Designing a minibinder for a fish tyrosine phosphatase domain

A site rich in β-strands poses a double chemical problem: backbone amides and carbonyls need hydrogen-bond partners, while the nonpolar side chains around them need cover from water. Here that site belongs to a tyrosine-protein phosphatase domain-containing protein from Percomorphaceae, and the sequence shown may be just one domain of it. All structures and effects on binding below are computed, and none is measured.

Target: MNTRWSSLWQNLQNLQPLDDCLIGQTKENKKKNRYKNIVPFDTTRVVLGKDGGYINANFIKMPVKDESYMYIACQGPLPTTLGDFWQMIWEQKSNVIAMMTQEVEGGKVKCQRYWPDTPRTAEMVDDRLQITLIKDQYLDNFVIRLIEVKDVQVSSWSHFGRHLNYKHRY

Starting binder: MKKLIVIVEMLDKEKAKKKSKLMNLFKLGLEDSEEISDFLKKIREKAKKLFGGESDDKIIIIVYDPKSKS

The 70-residue binder threads two strands among the target's own, with two helices lying alongside. Each design alters the working design, meaning the best so far, and is compared with it. Changes always name binder residues.

What does Lys41Gln + Ile62Arg + Asp65Lys do? Lys41 touches target Val64, Ile62 sits among target Phe85, Ile97, Met99, Cys111 and Tyr114, and Asp65 bonds to target Tyr35 and Lys110. The combination is predicted to destabilize the complex and is dropped. Gln41 makes only glancing contact, Arg62 leaves target Phe85 and Ile97, and Lys65 loses the hydrogen bond and salt bridge. Charge in a nonpolar pocket and the broken ion pair are both plausible costs.

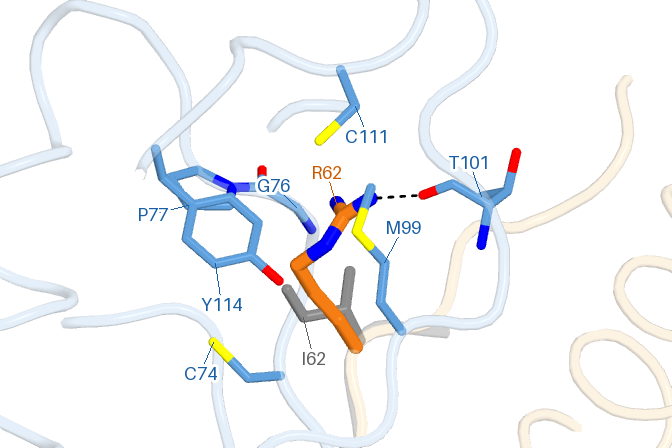
Ile62Arg near target Met99, Thr101 and Tyr114, with the old side chain gray, the new one orange and target residues blue. Each close-up shows one of several predicted models, with close polar atoms joined by dashes; a bond that most other predictions lack is treated as absent in the text.

How does Ile7Val fare? Ile7, on the first strand, nestles against target Ile97, Tyr114, Trp115 and Ile147. The design ranks about the same, so isoleucine stays. Valine no longer reaches Trp115 or Ile147 but keeps the other contacts and the backbone bond to target Arg145, which is apparently enough.

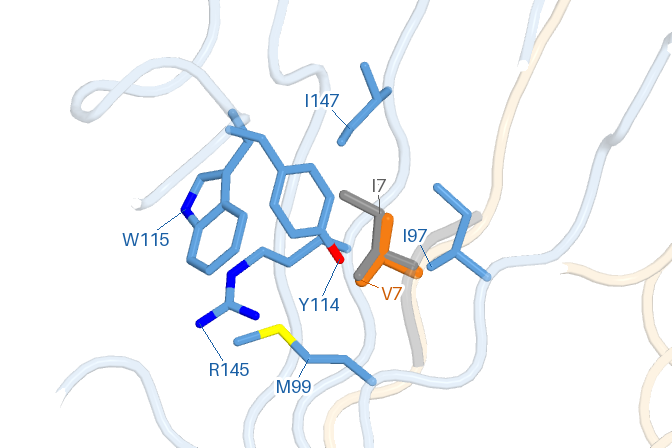
Ile7Val with target Ile97, Tyr114, Trp115 and Ile147.

What comes of Leu28Ile? Leu28, in the first helix, touches target Trp9, Leu12 and Phe41. The calculation shows no real preference, and leucine is retained. The binder repositions and Ile28 has no lasting contact, suggesting that this patch contributes little.

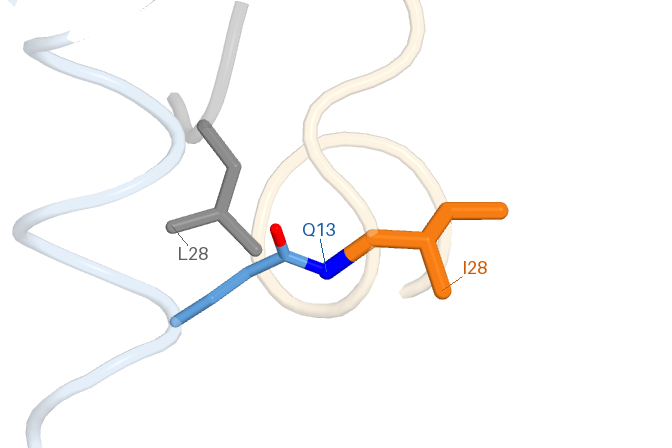
Leu28Ile near target Gln13, with the old binder overlaid on the new pose.

And Ala16Pro + Ile59Val + Asp65Glu? Helical Ala16 touches target Met100, loop residue Ile59 meets target Tyr71 and Val96, and Asp65 pairs with target Tyr35 and Lys110. Affinity is expected to stay about level, and none is adopted. As the binder moves, Pro16 loses contact, Val59 settles beside target Met70, Tyr71 and Ile72, and Glu65 preserves both polar bonds. The changes may be individually mild or may offset one another.

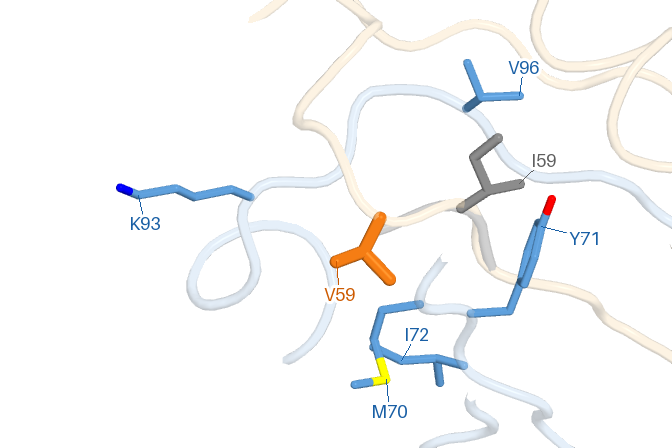
Ile59Val with target Met70, Tyr71, Ile72 and Val96.

What is the effect of Phe26Tyr? Phe26 projects from the first helix onto target Ile60 and Met62. The change is computed to be favorable and enters the working design. Tyrosine keeps both contacts and adds a hydrogen bond to the backbone of target Lys61, so the hydroxyl probably supplies a polar anchor without sacrificing packing. Elsewhere, binder Lys46 and Leu50 now reach target Phe142 and Ile144.

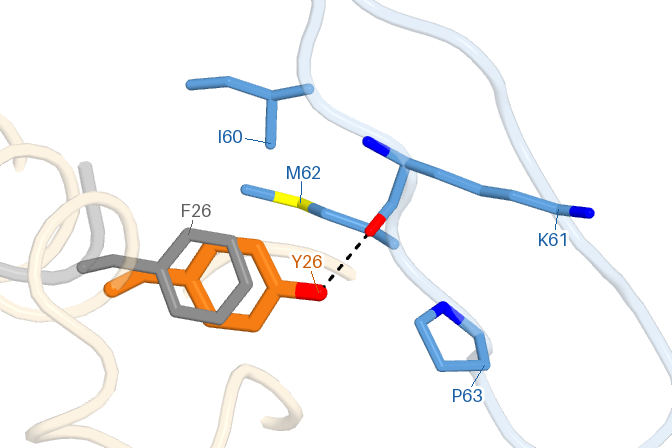
Phe26Tyr beside target Ile60, Lys61 and Met62.

What happens with Ile7Glu? Ile7 still occupies the pocket formed by target Ile97, Tyr114, Trp115 and Ile147. This design ranks worse and is set aside. Glutamate hydrogen-bonds to Tyr114 and forms a salt bridge with target Arg145, but loses Trp115. The new bonds probably fail to repay the cost of stripping water from a carboxylate.

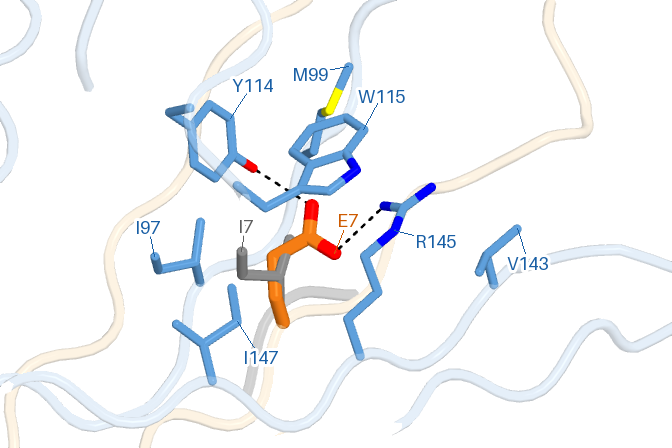
Ile7Glu with target Ile97, Tyr114, Trp115 and Arg145.

How does Lys46His compare? Lys46, in the second helix, rests against target Phe142. The change is expected to reduce affinity, so lysine stays. Histidine finds no consistent partner, and binder Leu50 parts from target Ile144. Lysine's reach or charge may matter, though the contacts do not settle the cause.

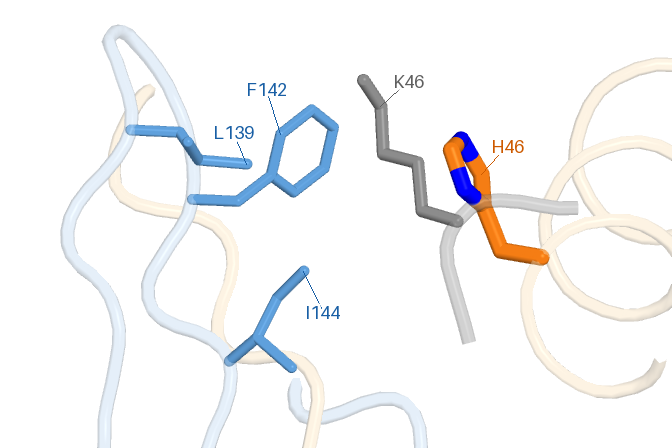
Lys46His near target Leu139, Phe142 and Ile144.

What does Val8Trp bring? Val8 forms backbone bonds with target Ile97 and Met99 and touches target Phe142. The computed effect is neutral, and valine remains. Tryptophan keeps the backbone bonds and trades Phe142 for target Ile144, so its bulk seems to relocate the packing without improving it.

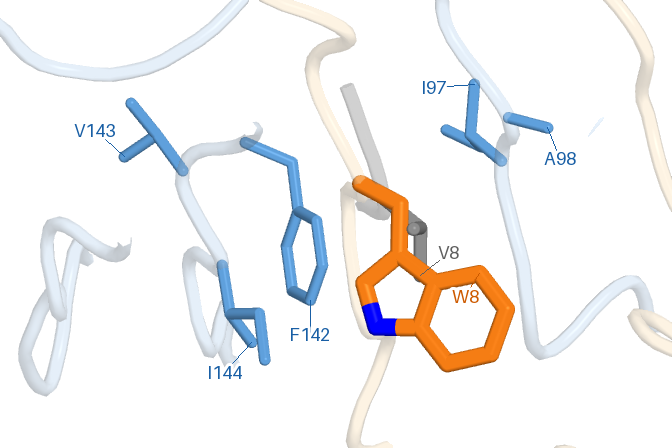
Val8Trp with target Ile97, Phe142 and Ile144.

What follows from Val6Glu? Val6 engages target Asn95 and Ile97 through its backbone. The change is strongly disfavored by the calculation and is discarded. Those bonds survive, but the binder shifts, and its Leu4, Ile5 and Tyr26 lose target Leu146, Val149 and Met62, respectively. Negative charge may be poorly accommodated here, although glutamate's own contacts do not explain so large an effect.

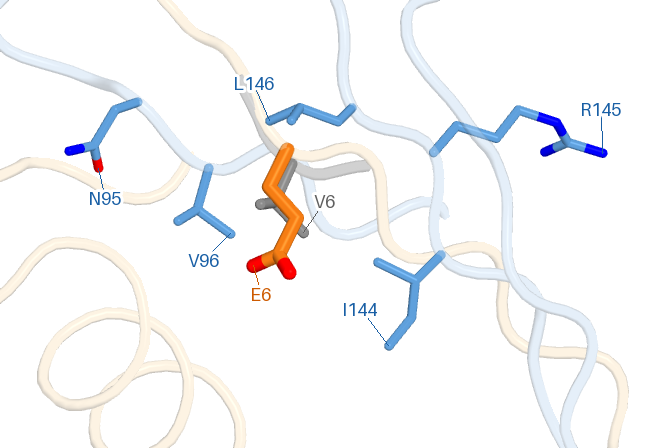
Val6Glu near target Asn95, Val96 and Leu146.

Where does Leu4Val land? Leu4 lies against target Leu146 and Glu148. It ranks roughly level with the working design, which is left alone. Val4 touches target Ile134 instead, while binder Val6 picks up Leu146, perhaps compensating for the shorter side chain.

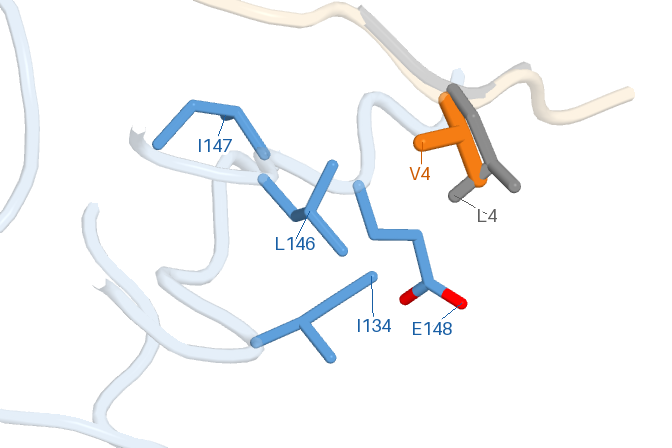
Leu4Val with target Ile134, Leu146 and Glu148.

What about Ile7Leu + Leu11Asn + Asp65Phe? Ile7 fills its nonpolar pocket, loop residue Leu11 covers target Asn141, Phe142 and Val143, and Asp65 hydrogen-bonds to target Tyr35. The set is computed to be unfavorable and is not kept. The binder moves, with Leu7 retaining the pocket contacts. Asn11 gives up Phe142 and Val143 while bonding to the backbone of target Asp140, and Phe65 leaves Tyr35 for a site near target Arg34 and Tyr114. Binder Met10 also loses its backbone bond to target Met99. No single change can be blamed.

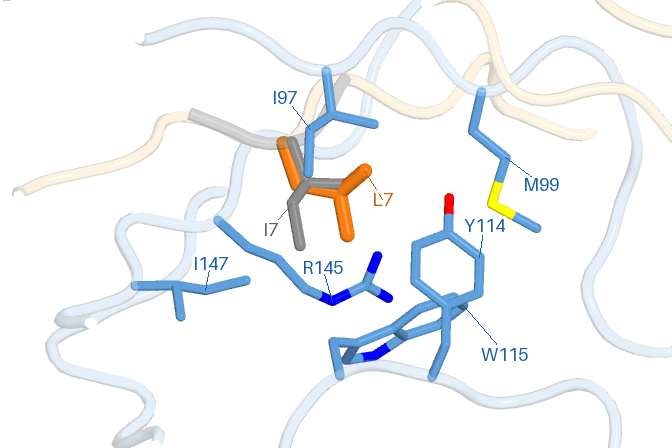
Ile7Leu with target Ile97, Tyr114, Trp115 and Ile147.

How does Leu11Lys turn out? Leu11 touches target Asn141, Phe142 and Val143, with a backbone bond to Asn141. Predicted stability is essentially unchanged, so leucine stays. Lysine keeps all of these interactions, presumably because its hydrocarbon stem can stand in for leucine while its charge remains in water.

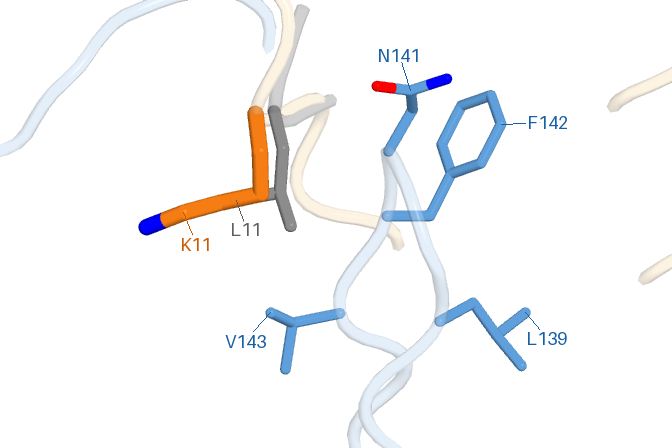
Leu11Lys beside target Asn141, Phe142 and Val143.

What does Ile62Glu do? Ile62, on the second strand, is surrounded by target Phe85, Ile97, Cys111 and Tyr114. The calculation disfavors the change, and it is dropped. Glutamate keeps the backbone bonds to target Ala98 and Met100 and gains a hydrogen bond to target Thr101, but abandons Phe85, Ile97 and Cys111. Together with the earlier arginine design, this suggests that the pocket prefers hydrocarbon to either charge.

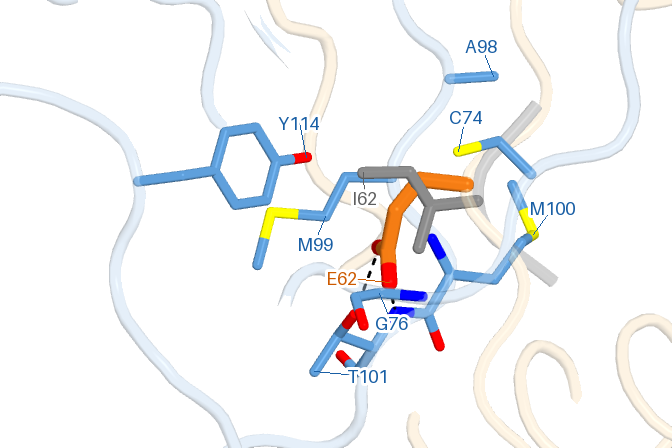
Ile62Glu with target Ala98, Met100, Thr101 and Tyr114.

What results from Glu31Asp + Ala47Leu + Asp56Pro? Loop residues Glu31 and Asp56 have no persistent target contact, and helical Ala47 only grazes target Val96. The trio ranks worse and is left behind. Asp31 brushes target Gln13, and both Leu47 and Pro56 meet Val96, while binder Asp65 loses its hydrogen bond to target Tyr35. Crowding or a stiffened loop could be responsible, but the contacts give no clear answer.

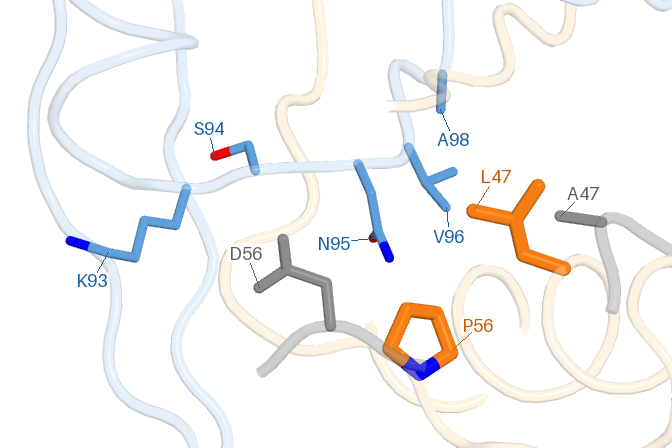
Asp56Pro and Ala47Leu near target Asn95, Val96 and Ala98.

How does Lys19Phe fare? Lys19, in the first helix, leans on target Met100. The change is predicted to stabilize the complex and joins Tyr26 in the working design. Phenylalanine touches the same methionine, and binder Ser20 gains a hydrogen bond to its backbone. An aromatic ring probably suits methionine's polarizable, nonpolar side chain better than lysine does. Binder Asp65 loses its Tyr35 bond here too, so that bond appears dispensable.

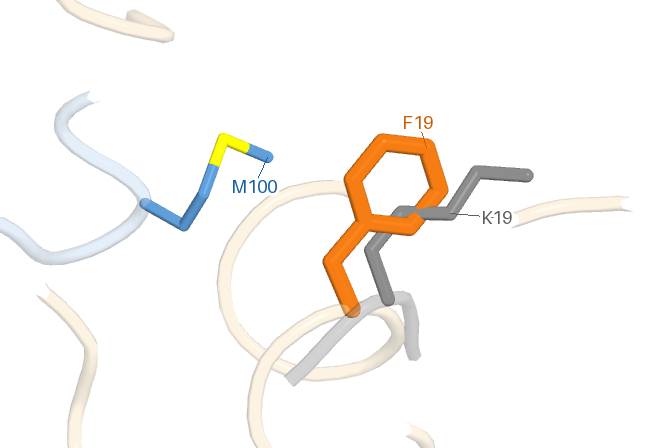
Lys19Phe beside target Met100.

What is the outcome of Ile5Pro + Ile7Lys + Ser37Tyr? Ile5 touches target Ile89, Asn95 and Ile97 and backbone-bonds to target Ile147. Ile7 sits in its pocket, bonded to the backbone of target Arg145, and Ser37 skims target Met62 and Val64. The combination is expected to reduce affinity sharply and is rejected. Tyr37 meets Met62, but the binder is displaced and both backbone bonds disappear. Proline has no amide hydrogen to donate, and Lys7 lies near the like charge of Arg145, so either could disrupt strand pairing.

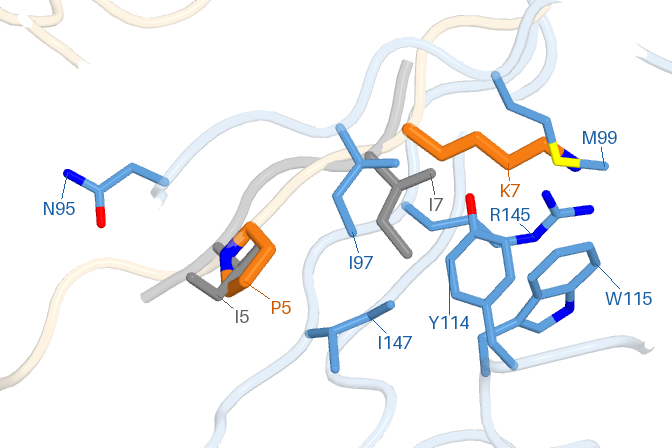
Ile5Pro and Ile7Lys with target Ile97, Met99, Arg145 and Ile147.

What comes of Val6Lys + Tyr64Phe + Lys67Ile? Val6 backbone-bonds to target Asn95 and Ile97, Tyr64 by now has only faint contact with target Met100 and Thr101, and Lys67 touches target Ile38. The set is favored by the calculation and carried forward. Lys6 keeps the backbone bonds and reaches target Leu146, Phe64 touches target Ala73 and pairs with the backbone of target Cys74, and Ile67 meets target Tyr35. Added nonpolar contact may help, but the credit cannot be divided. Position 6 evidently accommodates lysine in this company, so charge as such is unlikely to explain the glutamate result.

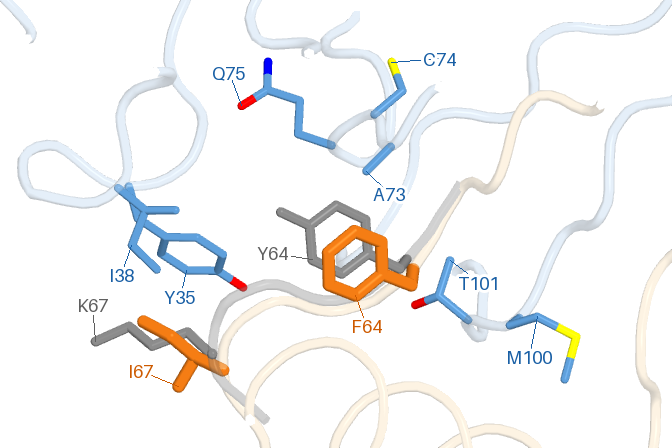
Tyr64Phe and Lys67Ile with target Tyr35, Ile38, Ala73 and Cys74.

That design is the best overall, carrying Val6Lys + Lys19Phe + Phe26Tyr + Tyr64Phe + Lys67Ile. It ranks far better than the start, and its interface is predicted with confidence.

Final binder: MKKLIKIVEMLDKEKAKKFSKLMNLYKLGLEDSEEISDFLKKIREKAKKLFGGESDDKIIIIVFDPISKS

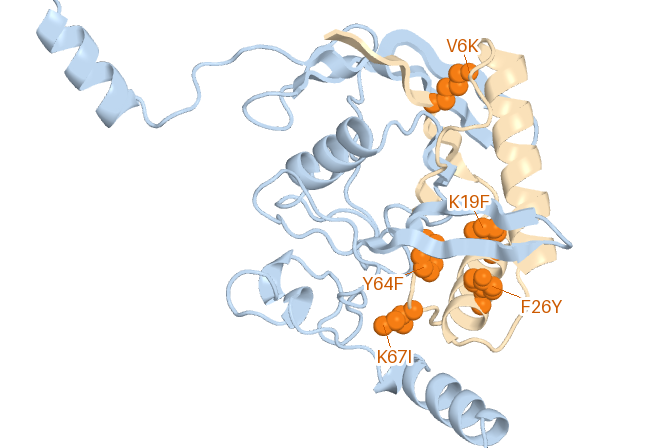
The final complex, with the target pale blue, the binder pale orange and side chains that differ from the start as orange spheres.

The predictions favor a binder built around backbone pairing. Its first strand runs between target Asn95 to Met99 and Asn141 to Asp151, with nonpolar side chains at positions 5 and 7 facing target Trp86, Ile97 and Tyr114. Isoleucine or valine serves at 7, while positions 4, 8 and 11 tolerate some variation. Binder residues 60 to 63 should stay nonpolar as they pass between target Ile72 to Cys74 and Val96 to Met100. In the final model this stretch has slipped by one residue, so Val63 takes over the contact with target Phe85.

On the helices, the calculation prefers phenylalanine at 19 against target Met100, tyrosine at 26 bonding to the backbone of target Lys61, and lysine over histidine at 46, which ends up in a salt bridge with target Asp140. Lys6, Phe64 and Ile67 are supported only as a group. The predictions argue against glutamate at 6, 7 or 62 and, less directly, against proline in the first strand or positive charge at 7 or 62. Here, new polar bonds look most useful when the nonpolar packing around them is preserved.